Researcher: The target is a transglycosylase SLT domain-containing protein from Candidatus Sungbacteria: MDVKEFAERTAREAGLRPDLIQNLIRCESEWKLDAKGDNGASYGILQFKAPTFALFSKKYGLEDLEIENPYHQIELASLMIRDGYIIHWKNCGKKLGLIK

The starting nanobody, numbered sequentially along its chain, is: QVQLQESGGGLVQPGGSLRLSCAASGRTSSIVAMSWFRQAPGKEREFVATAIWGSGKTFYADSVQGRFTVSRDNAKNTVYLQMNSLKPEDTAVYYCAIGTPSSTNDEYDYWGQGTQVTVSS

Computed backbone of the complex, before any changes:
């Protein structure tokens, strides 16, 4: 399953607008699967930082997720956004009208 | 809540090695990861390395990959940064930090006071 299609499906399954995660990915990385930001502190299509990825993976009982995997980033982000943790994408969230 | 104290800094010649320590005290049971940062005079603070508590995974900035190793003592709330093949460009104050920063900033919940590393001939 292609990454864009997976992002739409995963958003639907989390009760989010179907294009929400796609728009966030476009803003954060322009769909670059191995993008690095902040001198290597942020990684991937959703620009996760490793401490944040580890904490939320543990919170959801998904400790086998890998930050390098774009599908895992999409899966984890969908749960975080569903549960009100969109603040971890503050700049793009504001640009997209997801954060006041 | 949590206090962080770095130690092990000093003056070293290029090509030399140092080992930094970060000891956590207080309410440490919720620590998920510890990160190292550094800041040279007149420069922005930059990411160096992260150690993940549970999985033992480690992550490094490109500038230190292959030269620095971060590790944790499982019996202690202490993280180490082994710095090998040191270069003058590694001169900075080194900080440890814990927290869950956003994708757009490095706002960590707790920071140590820092330890100076100077690489000079």
């Amino acid at each position: 399953m292609d990454v864009k299609e997976f992002a739409e499906r995963t958003a639907r399954e989390a009760g989010l607008r179907p294009d929400l995660i796609q728009n966030l990915i476009r803003c954060e990385s322009e769909w670059k699967l191995d993008a690095k930001g902040d001198n290597g502190a942020s990684y991937g299509i959703l620009q996760f930082k490793a401490p944040t990825f580890a904490l939320f993976s543990k919170k959801y009982g998904l400790e086998d997720l890998e930050i390098e995997n774009p599908y895992h980033q999409i899966e984890l982000a969908s749960l975080m956004i569903r549960d009100g943790y969109i603040i971890h994408w503050k700049n793009c969230g504001k640009k997209l009208g997801l954060i006041k | 809540q949590v206090q962080l104290q770095e130690s092990g800094g000093g003056l070293v010649q290029p090509g030399g090695s140092l080992r930094l320590s970060c000891a956590a005290s207080g309410r440490t049971s919720s620590i998920v990861a510890m990160s190292w940062f550094r800041q040279a005079p007149g420069k922005e603070r930059e990411f160096v390395a992260t150690a993940i508590w549970g999985s033992g995974k480690t992550f490094y900035a490109d500038s230190v990959q292959g030269r620095f190793t971060v590790s944790r003592d499982n019996a202690k709330n202490t993280v180490y940064l082994q710095m090998n093949s040191l270069k003058p460009e590694d001169t900075a104050v080194y900080y440890c930090a814990i927290g869950t920063p956003s994708s757009t900033n490095d706002e960590y919940d707790y920071w140590g006071q820092g330890t100076q590393v100077t690489v000079s001939s």

How does it sit?

Modeller: These structures and binding changes are all computed, with no measurement to confirm them. CDR1 and CDR2 lie against the target helix bearing A50, P51, A54 and L55. CDR3 reaches target K49 and H88, while the framework meets the target loop from K36 to A41. This design is our first baseline.

Researcher: What about F to T at position 59, D to S at 106 and Y to K at 108? F59 packs on target A50 and I67, D106 pairs with target K49 near the like-charged D38, and Y108 grazes target P51.

Modeller: That is a large predicted loss. No reliable pose emerges, perhaps because aromatic packing and a salt bridge disappear together.

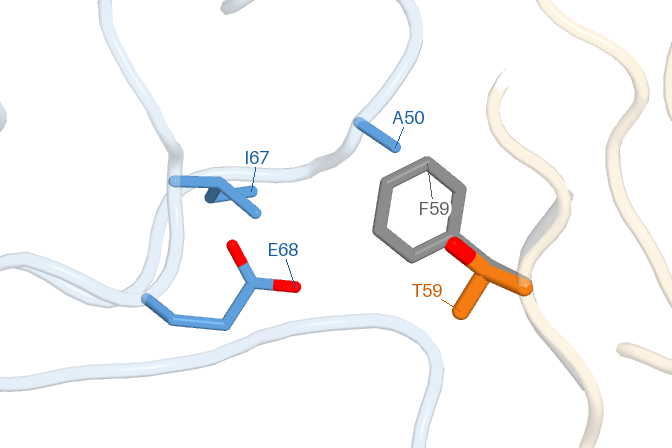
F to T at position 59 by target A50, I67 and E68, with the old side chain gray, the new orange and the target blue. These views use one predicted model apiece and draw its polar contacts as dashes; the text follows the consensus of the predictions, so the two can differ.

Researcher: And A to R at position 33, F to M at 59 and Y to I at 108? In CDR1, A33 rests on target P51.

Modeller: It scores far below the baseline, again without a dependable pose. Arginine may crowd the helix, though both aromatic rings go too.

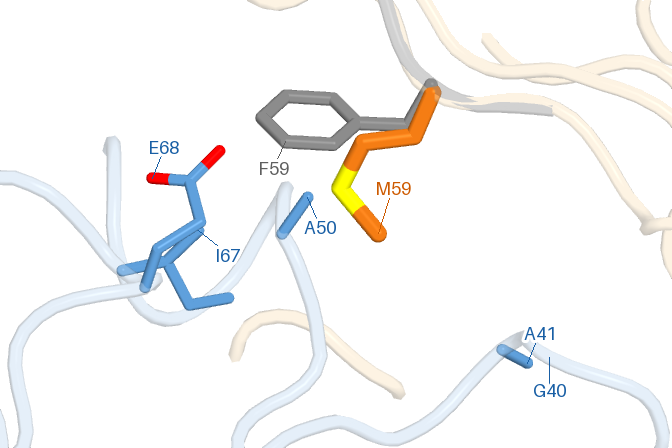
F to M at position 59 near target A50 and I67.

Researcher: Take T to I at position 50, P to T at 101 and N to Y at 105. T50 touches target P51, P101 meets target K49, P51 and T52, and N105's backbone bonds to target K49.

Modeller: These are expected to reduce affinity. In a different pose, I50 meets target L55, Y105 meets target D83 and G84, and T101 finds no lasting partner. CDR3 seems to lose its anchorage.

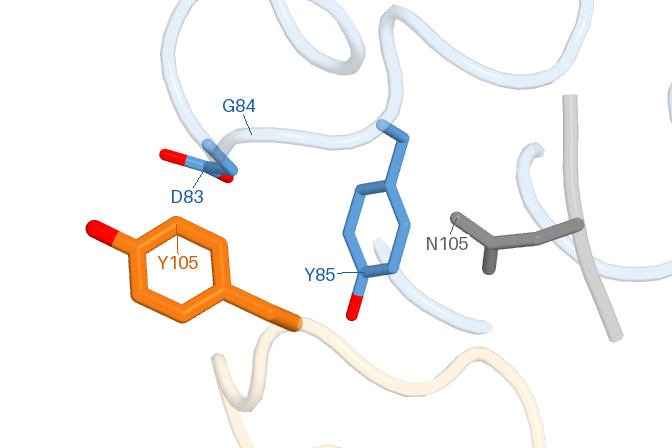
N to Y at position 105 with target D83, G84 and Y85.

Researcher: What of I to L at position 52, S to G at 102 and S to K at 103? I52 covers target A50 and A54. S102 contacts target K49 and H88, and S103 hydrogen-bonds to target E28, S42 and H88.

Modeller: The design scores below the baseline. The pose shifts, L52 keeps only target A54, and neither CDR3 replacement holds a contact. The lost hydrogen bonds probably matter.

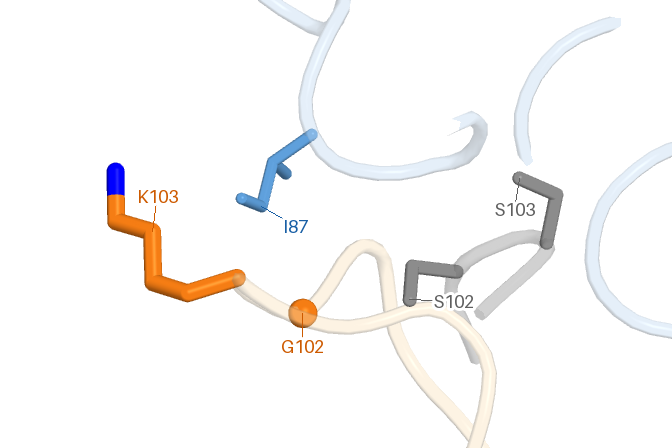
S to G at position 102 and S to K at 103 near target I87.

Researcher: Consider S to P at position 103, T to V at 104 and N to A at 105. Between those two hydrogen-bonding residues, T104 touches target N91.

Modeller: A predicted loss. The binder shifts, with P103 on target Y85, V104 unengaged and A105 brushing target I87 and H88. Proline lacks both a hydroxyl and a backbone NH, which may undo serine's network.

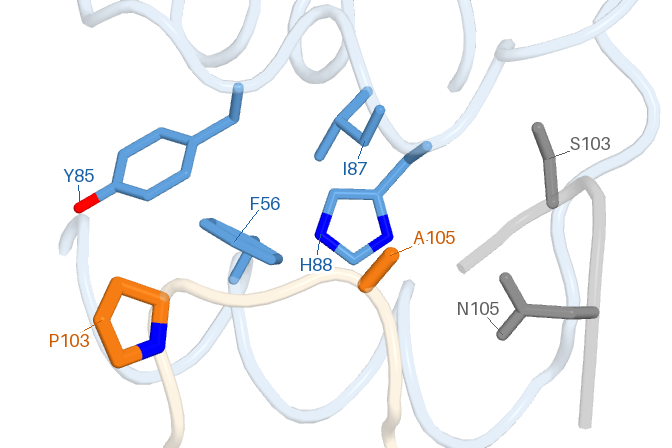
S to P at position 103 and N to A at 105 near target Y85, I87 and H88.

Researcher: How about I to L at position 52, S to R at 102 and T to I at 104, by target A54, H88 and N91 respectively?

Modeller: They are expected to reduce affinity sharply. L52 preserves the helix packing, but R102 and I104 hold nothing and N105 releases target K49, so CDR3 is the likelier cause.

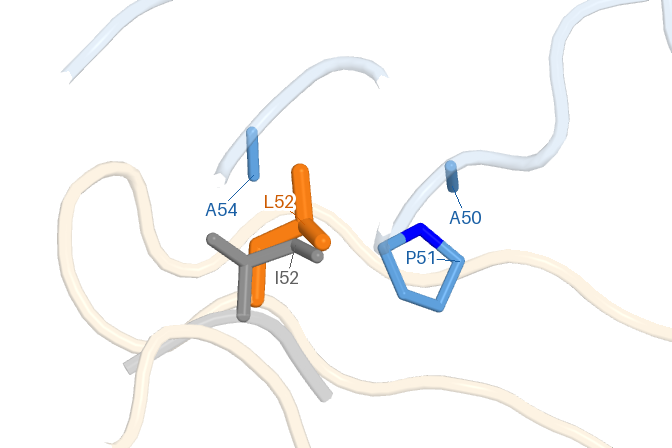
I to L at position 52 beside target A50, P51 and A54.

Researcher: And D to M at position 106, the partner of target K49, with Y to F at 108, beside target P51?

Modeller: That scores below the baseline. F108 packs on target P51 in a shifted pose, but M106 only skims target L55. Losing both the D106 and N105 links to target K49 may explain it.

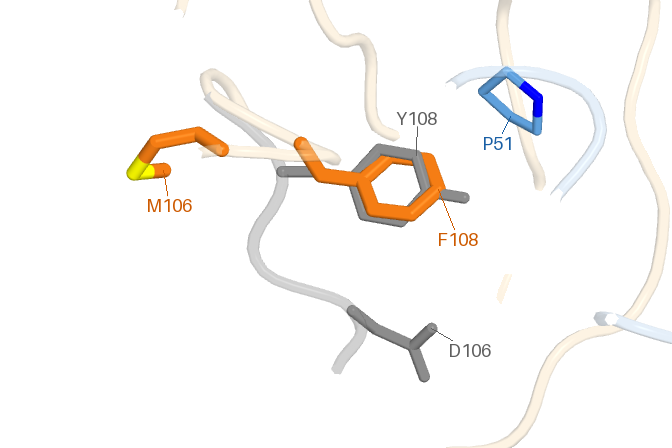
D to M at position 106 and Y to F at 108 with target P51.

Researcher: In CDR1, take V to I at position 32, A to W at 33 and S to P at 35. V32 lies on target A54 and L55, A33 rests on target P51, and S35 skims it.

Modeller: The predicted loss is large, and the pose unresolved. Tryptophan may not fit, or proline may distort the binder's strand.

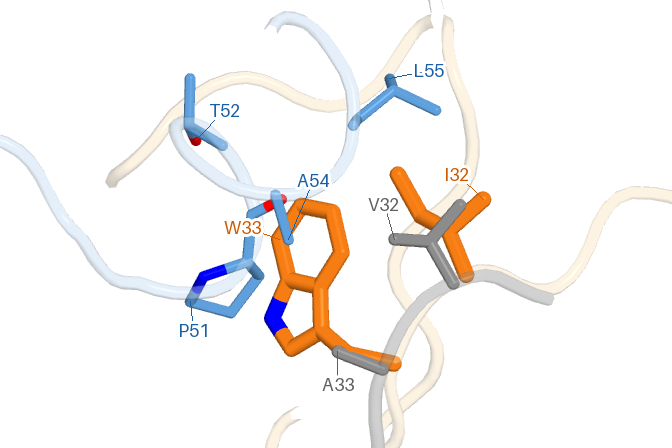
V to I at position 32 and A to W at 33 by target P51, A54 and L55.

Researcher: What about G to L at position 99, P to E at 101 and N to E at 105? G99 hardly reaches target P51, while P101 and N105 both contact target K49.

Modeller: Together they are expected to enhance affinity, and this becomes the baseline. The pose shifts: L99 packs on target P51 and L55, E101 forms a salt bridge with target K58 and a backbone bond to target K59, and E105 grazes target H88. Covering a nonpolar patch and pairing the neighbouring charge plausibly both help.

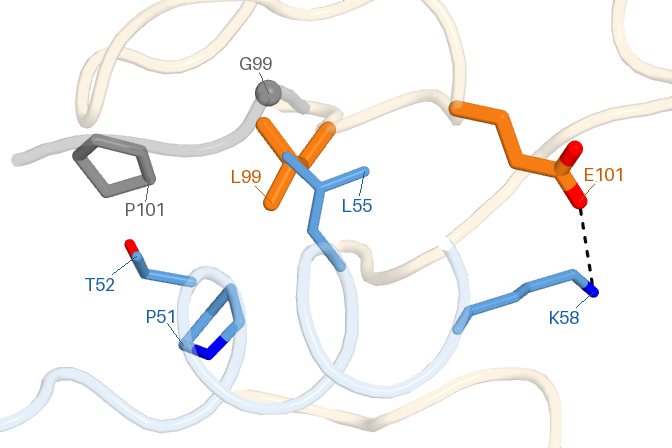
G to L at position 99 and P to E at 101 with target P51, L55 and K58.

Researcher: From there, consider V to M at position 32, L to I at 99 and Y to M at 108. V32 and L99 share target L55, and Y108 now packs on target P51.

Modeller: This falls below the new baseline. M32 reaches target K58, but E101 stops packing there, I99 misses target L55 and M108 disengages. Thinner helix coverage may outweigh D106's regained bridge to target K49.

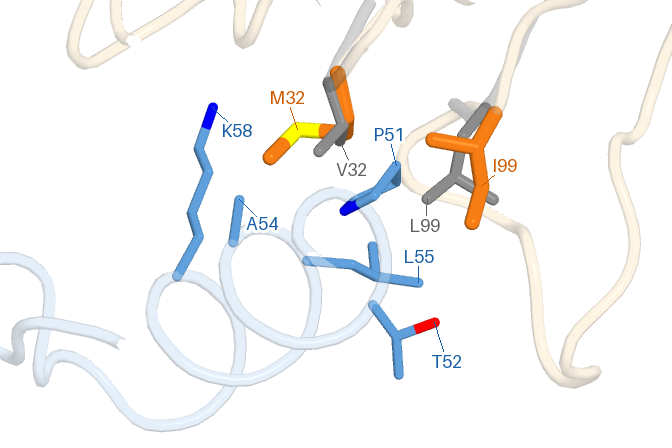
V to M at position 32 and L to I at 99 by target P51, L55 and K58.

Researcher: And I to Y at position 52, K to I at 57 and T to V at 104? I52 covers target A50, P51 and A54, K57 pairs with target E66, and T104 brushes target Y85.

Modeller: A large predicted loss, with no trustworthy pose. Added bulk and the removed charge are both suspects.

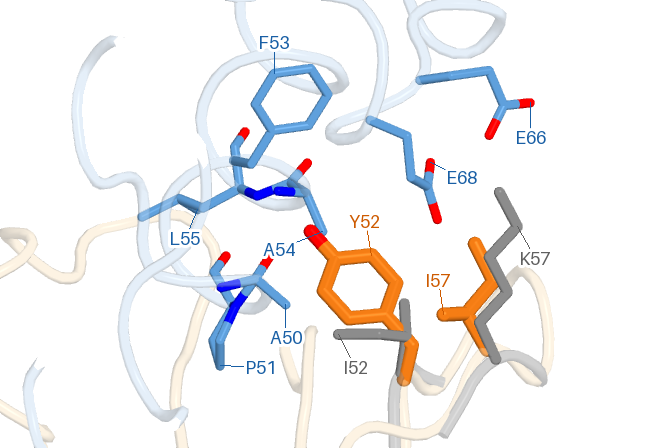
I to Y at position 52 and K to I at 57 near target A50, A54 and E66.

Researcher: What of V to E at position 32, on target A54 and L55, and T to V at 50, on target P51?

Modeller: It scores far below the baseline. E32 bridges to target K58, but E101 loses its packing there and V50 scarcely reaches the helix. The two glutamates may compete for one lysine.

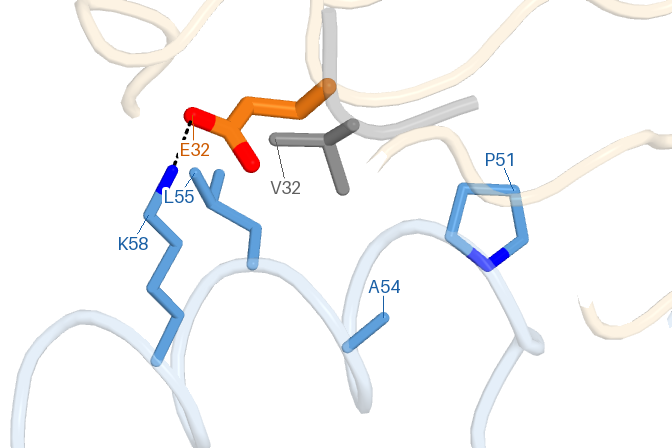
V to E at position 32 beside target A54, L55 and K58.

Researcher: Take A to V at position 33, K to R at 57 and L to N at 99. A33 and L99 touch target P51, and K57 pairs with target E66.

Modeller: They are expected to reduce affinity greatly. V33 keeps its contact and R57 pairs with target E68, but N99 only grazes target P51 and L55. Polar asparagine probably suits that patch poorly.

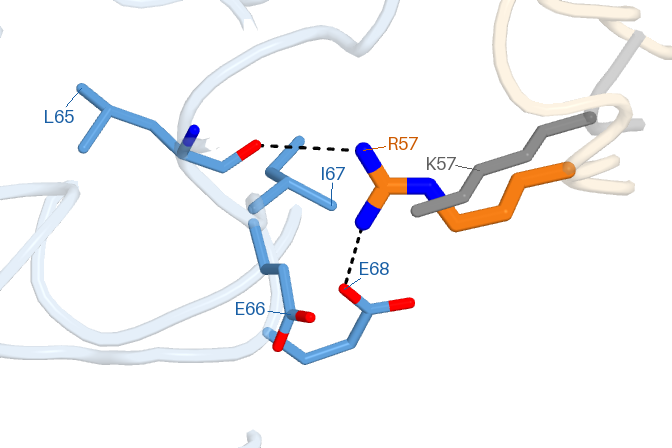
K to R at position 57 near target E66 and E68.

Researcher: How about I to L at position 52, on the target helix, with S to G at 103, which now just skims target L55 and K59?

Modeller: A predicted gain, carried forward as the baseline. L52 packs on target A50 and A54, G103 grazes target L55, and K57 pairs with target E68. With serine's original network already gone, glycine may let the loop relax, though the contacts explain little.

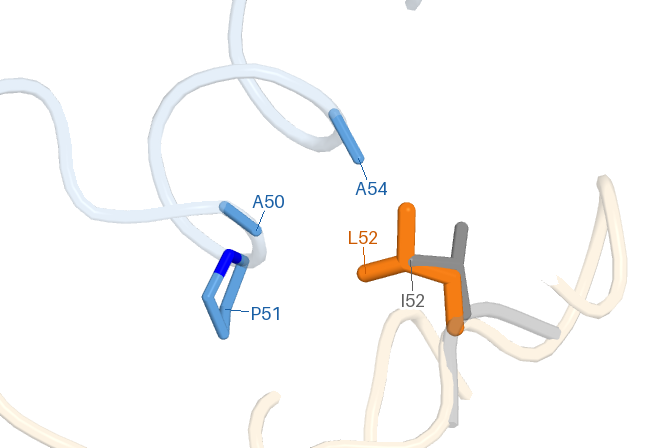
I to L at position 52 against target A50, P51 and A54.

Researcher: Then K to R at position 57, G to Y at 103 and D to G at 106? K57 meets target E68, G103 grazes target L55, and D106 has no stable partner.

Modeller: This scores above the baseline and replaces it. R57 keeps the bridge, while Y103 and G106 make only glancing contacts. T104 gains packing on target F56, so the benefit may come from how CDR3 settles.

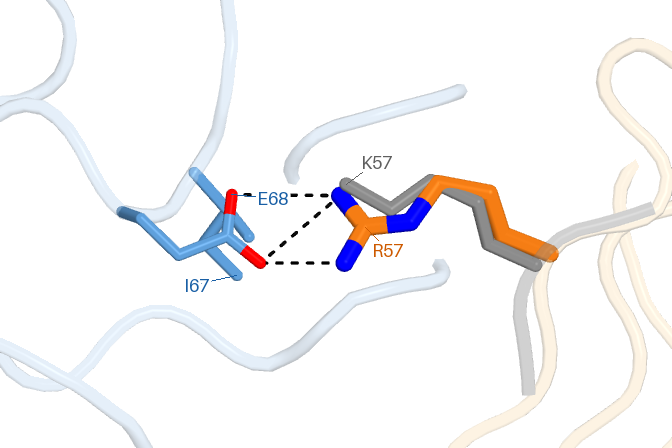
K to R at position 57 with target I67 and E68.

Researcher: Consider L to I at position 52, R to K at 57 and T to I at 104. L52 covers target A50 and A54, R57 pairs with target E68, and T104 meets target F56, Y85 and H88.

Modeller: The result is a predicted loss. I52 packs similarly, but K57 only brushes target E66, and I104 trades target F56 for L55. Either the lost bridge or the altered packing could be responsible.

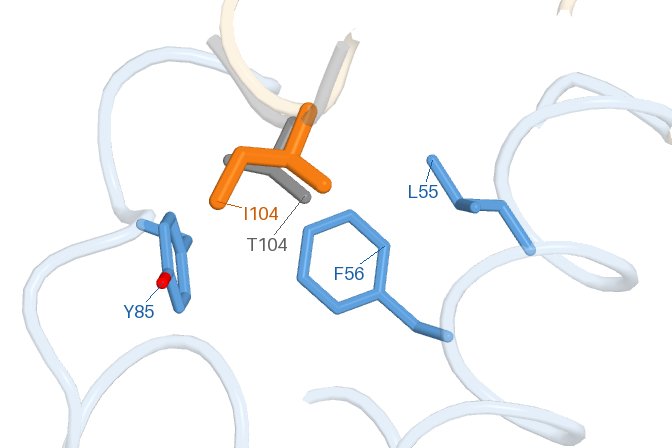
T to I at position 104 among target L55, F56 and Y85.

Researcher: And L to W at position 52, E to Q at 101 and Y to L at 108, which touch target A54, K58 and P51 respectively?

Modeller: That scores far below the baseline. W52 still meets the helix, but the binder shifts, Q101 moves to target L55, L108 disengages and R57 releases target E68. Extra bulk and two lost salt bridges probably contribute.

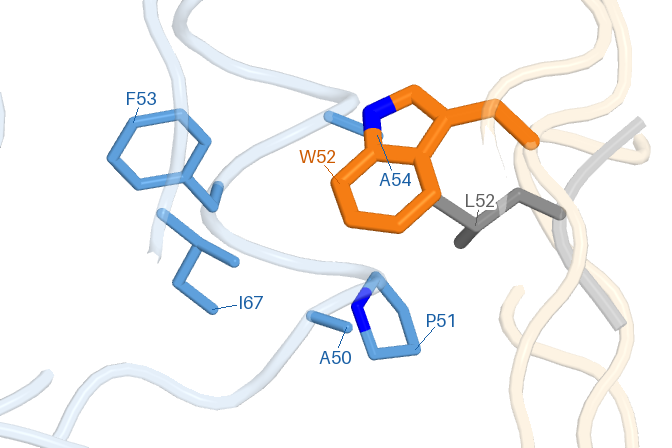
L to W at position 52 near target A50, P51 and A54.

Researcher: Which design is best overall?

Modeller: The one carrying L52, R57, L99, E101, Y103, E105 and G106. It has a confident predicted interface and scores far above the start: QVQLQESGGGLVQPGGSLRLSCAASGRTSSIVAMSWFRQAPGKEREFVATALWGSGRTFYADSVQGRFTVSRDNAKNTVYLQMNSLKPEDTAVYYCAILTESYTEGEYDYWGQGTQVTVSS

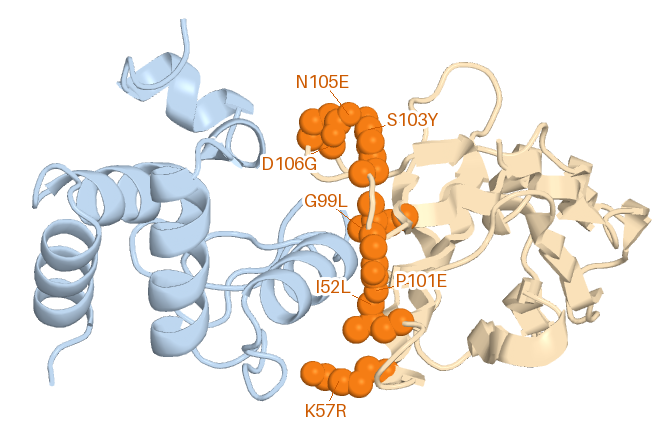
The final complex, with the target pale blue, the binder pale orange and the changed side chains as orange spheres.

Researcher: So what does this target want?

Modeller: The predictions favor close coverage of target A50, P51, A54 and L55, using small residues at binder 32, 33 and 50, leucines at 52 and 99, and aromatics at 59 and 108. Around that core, they favor complementary charges: binder R57, D62, E101 and E107 pair with target E68, K36, K58 and K49 respectively. Binder F47 covers target G40 and A41, and T104 fits against target F56 and Y85.

Because the edits come in groups, individual preferences remain inferences. The predictions argue against bulk at binder 33 or 52, a polar residue at 99, a second acid competing for target K58, and stripping away the aromatic rings or the charges at 57 and 101.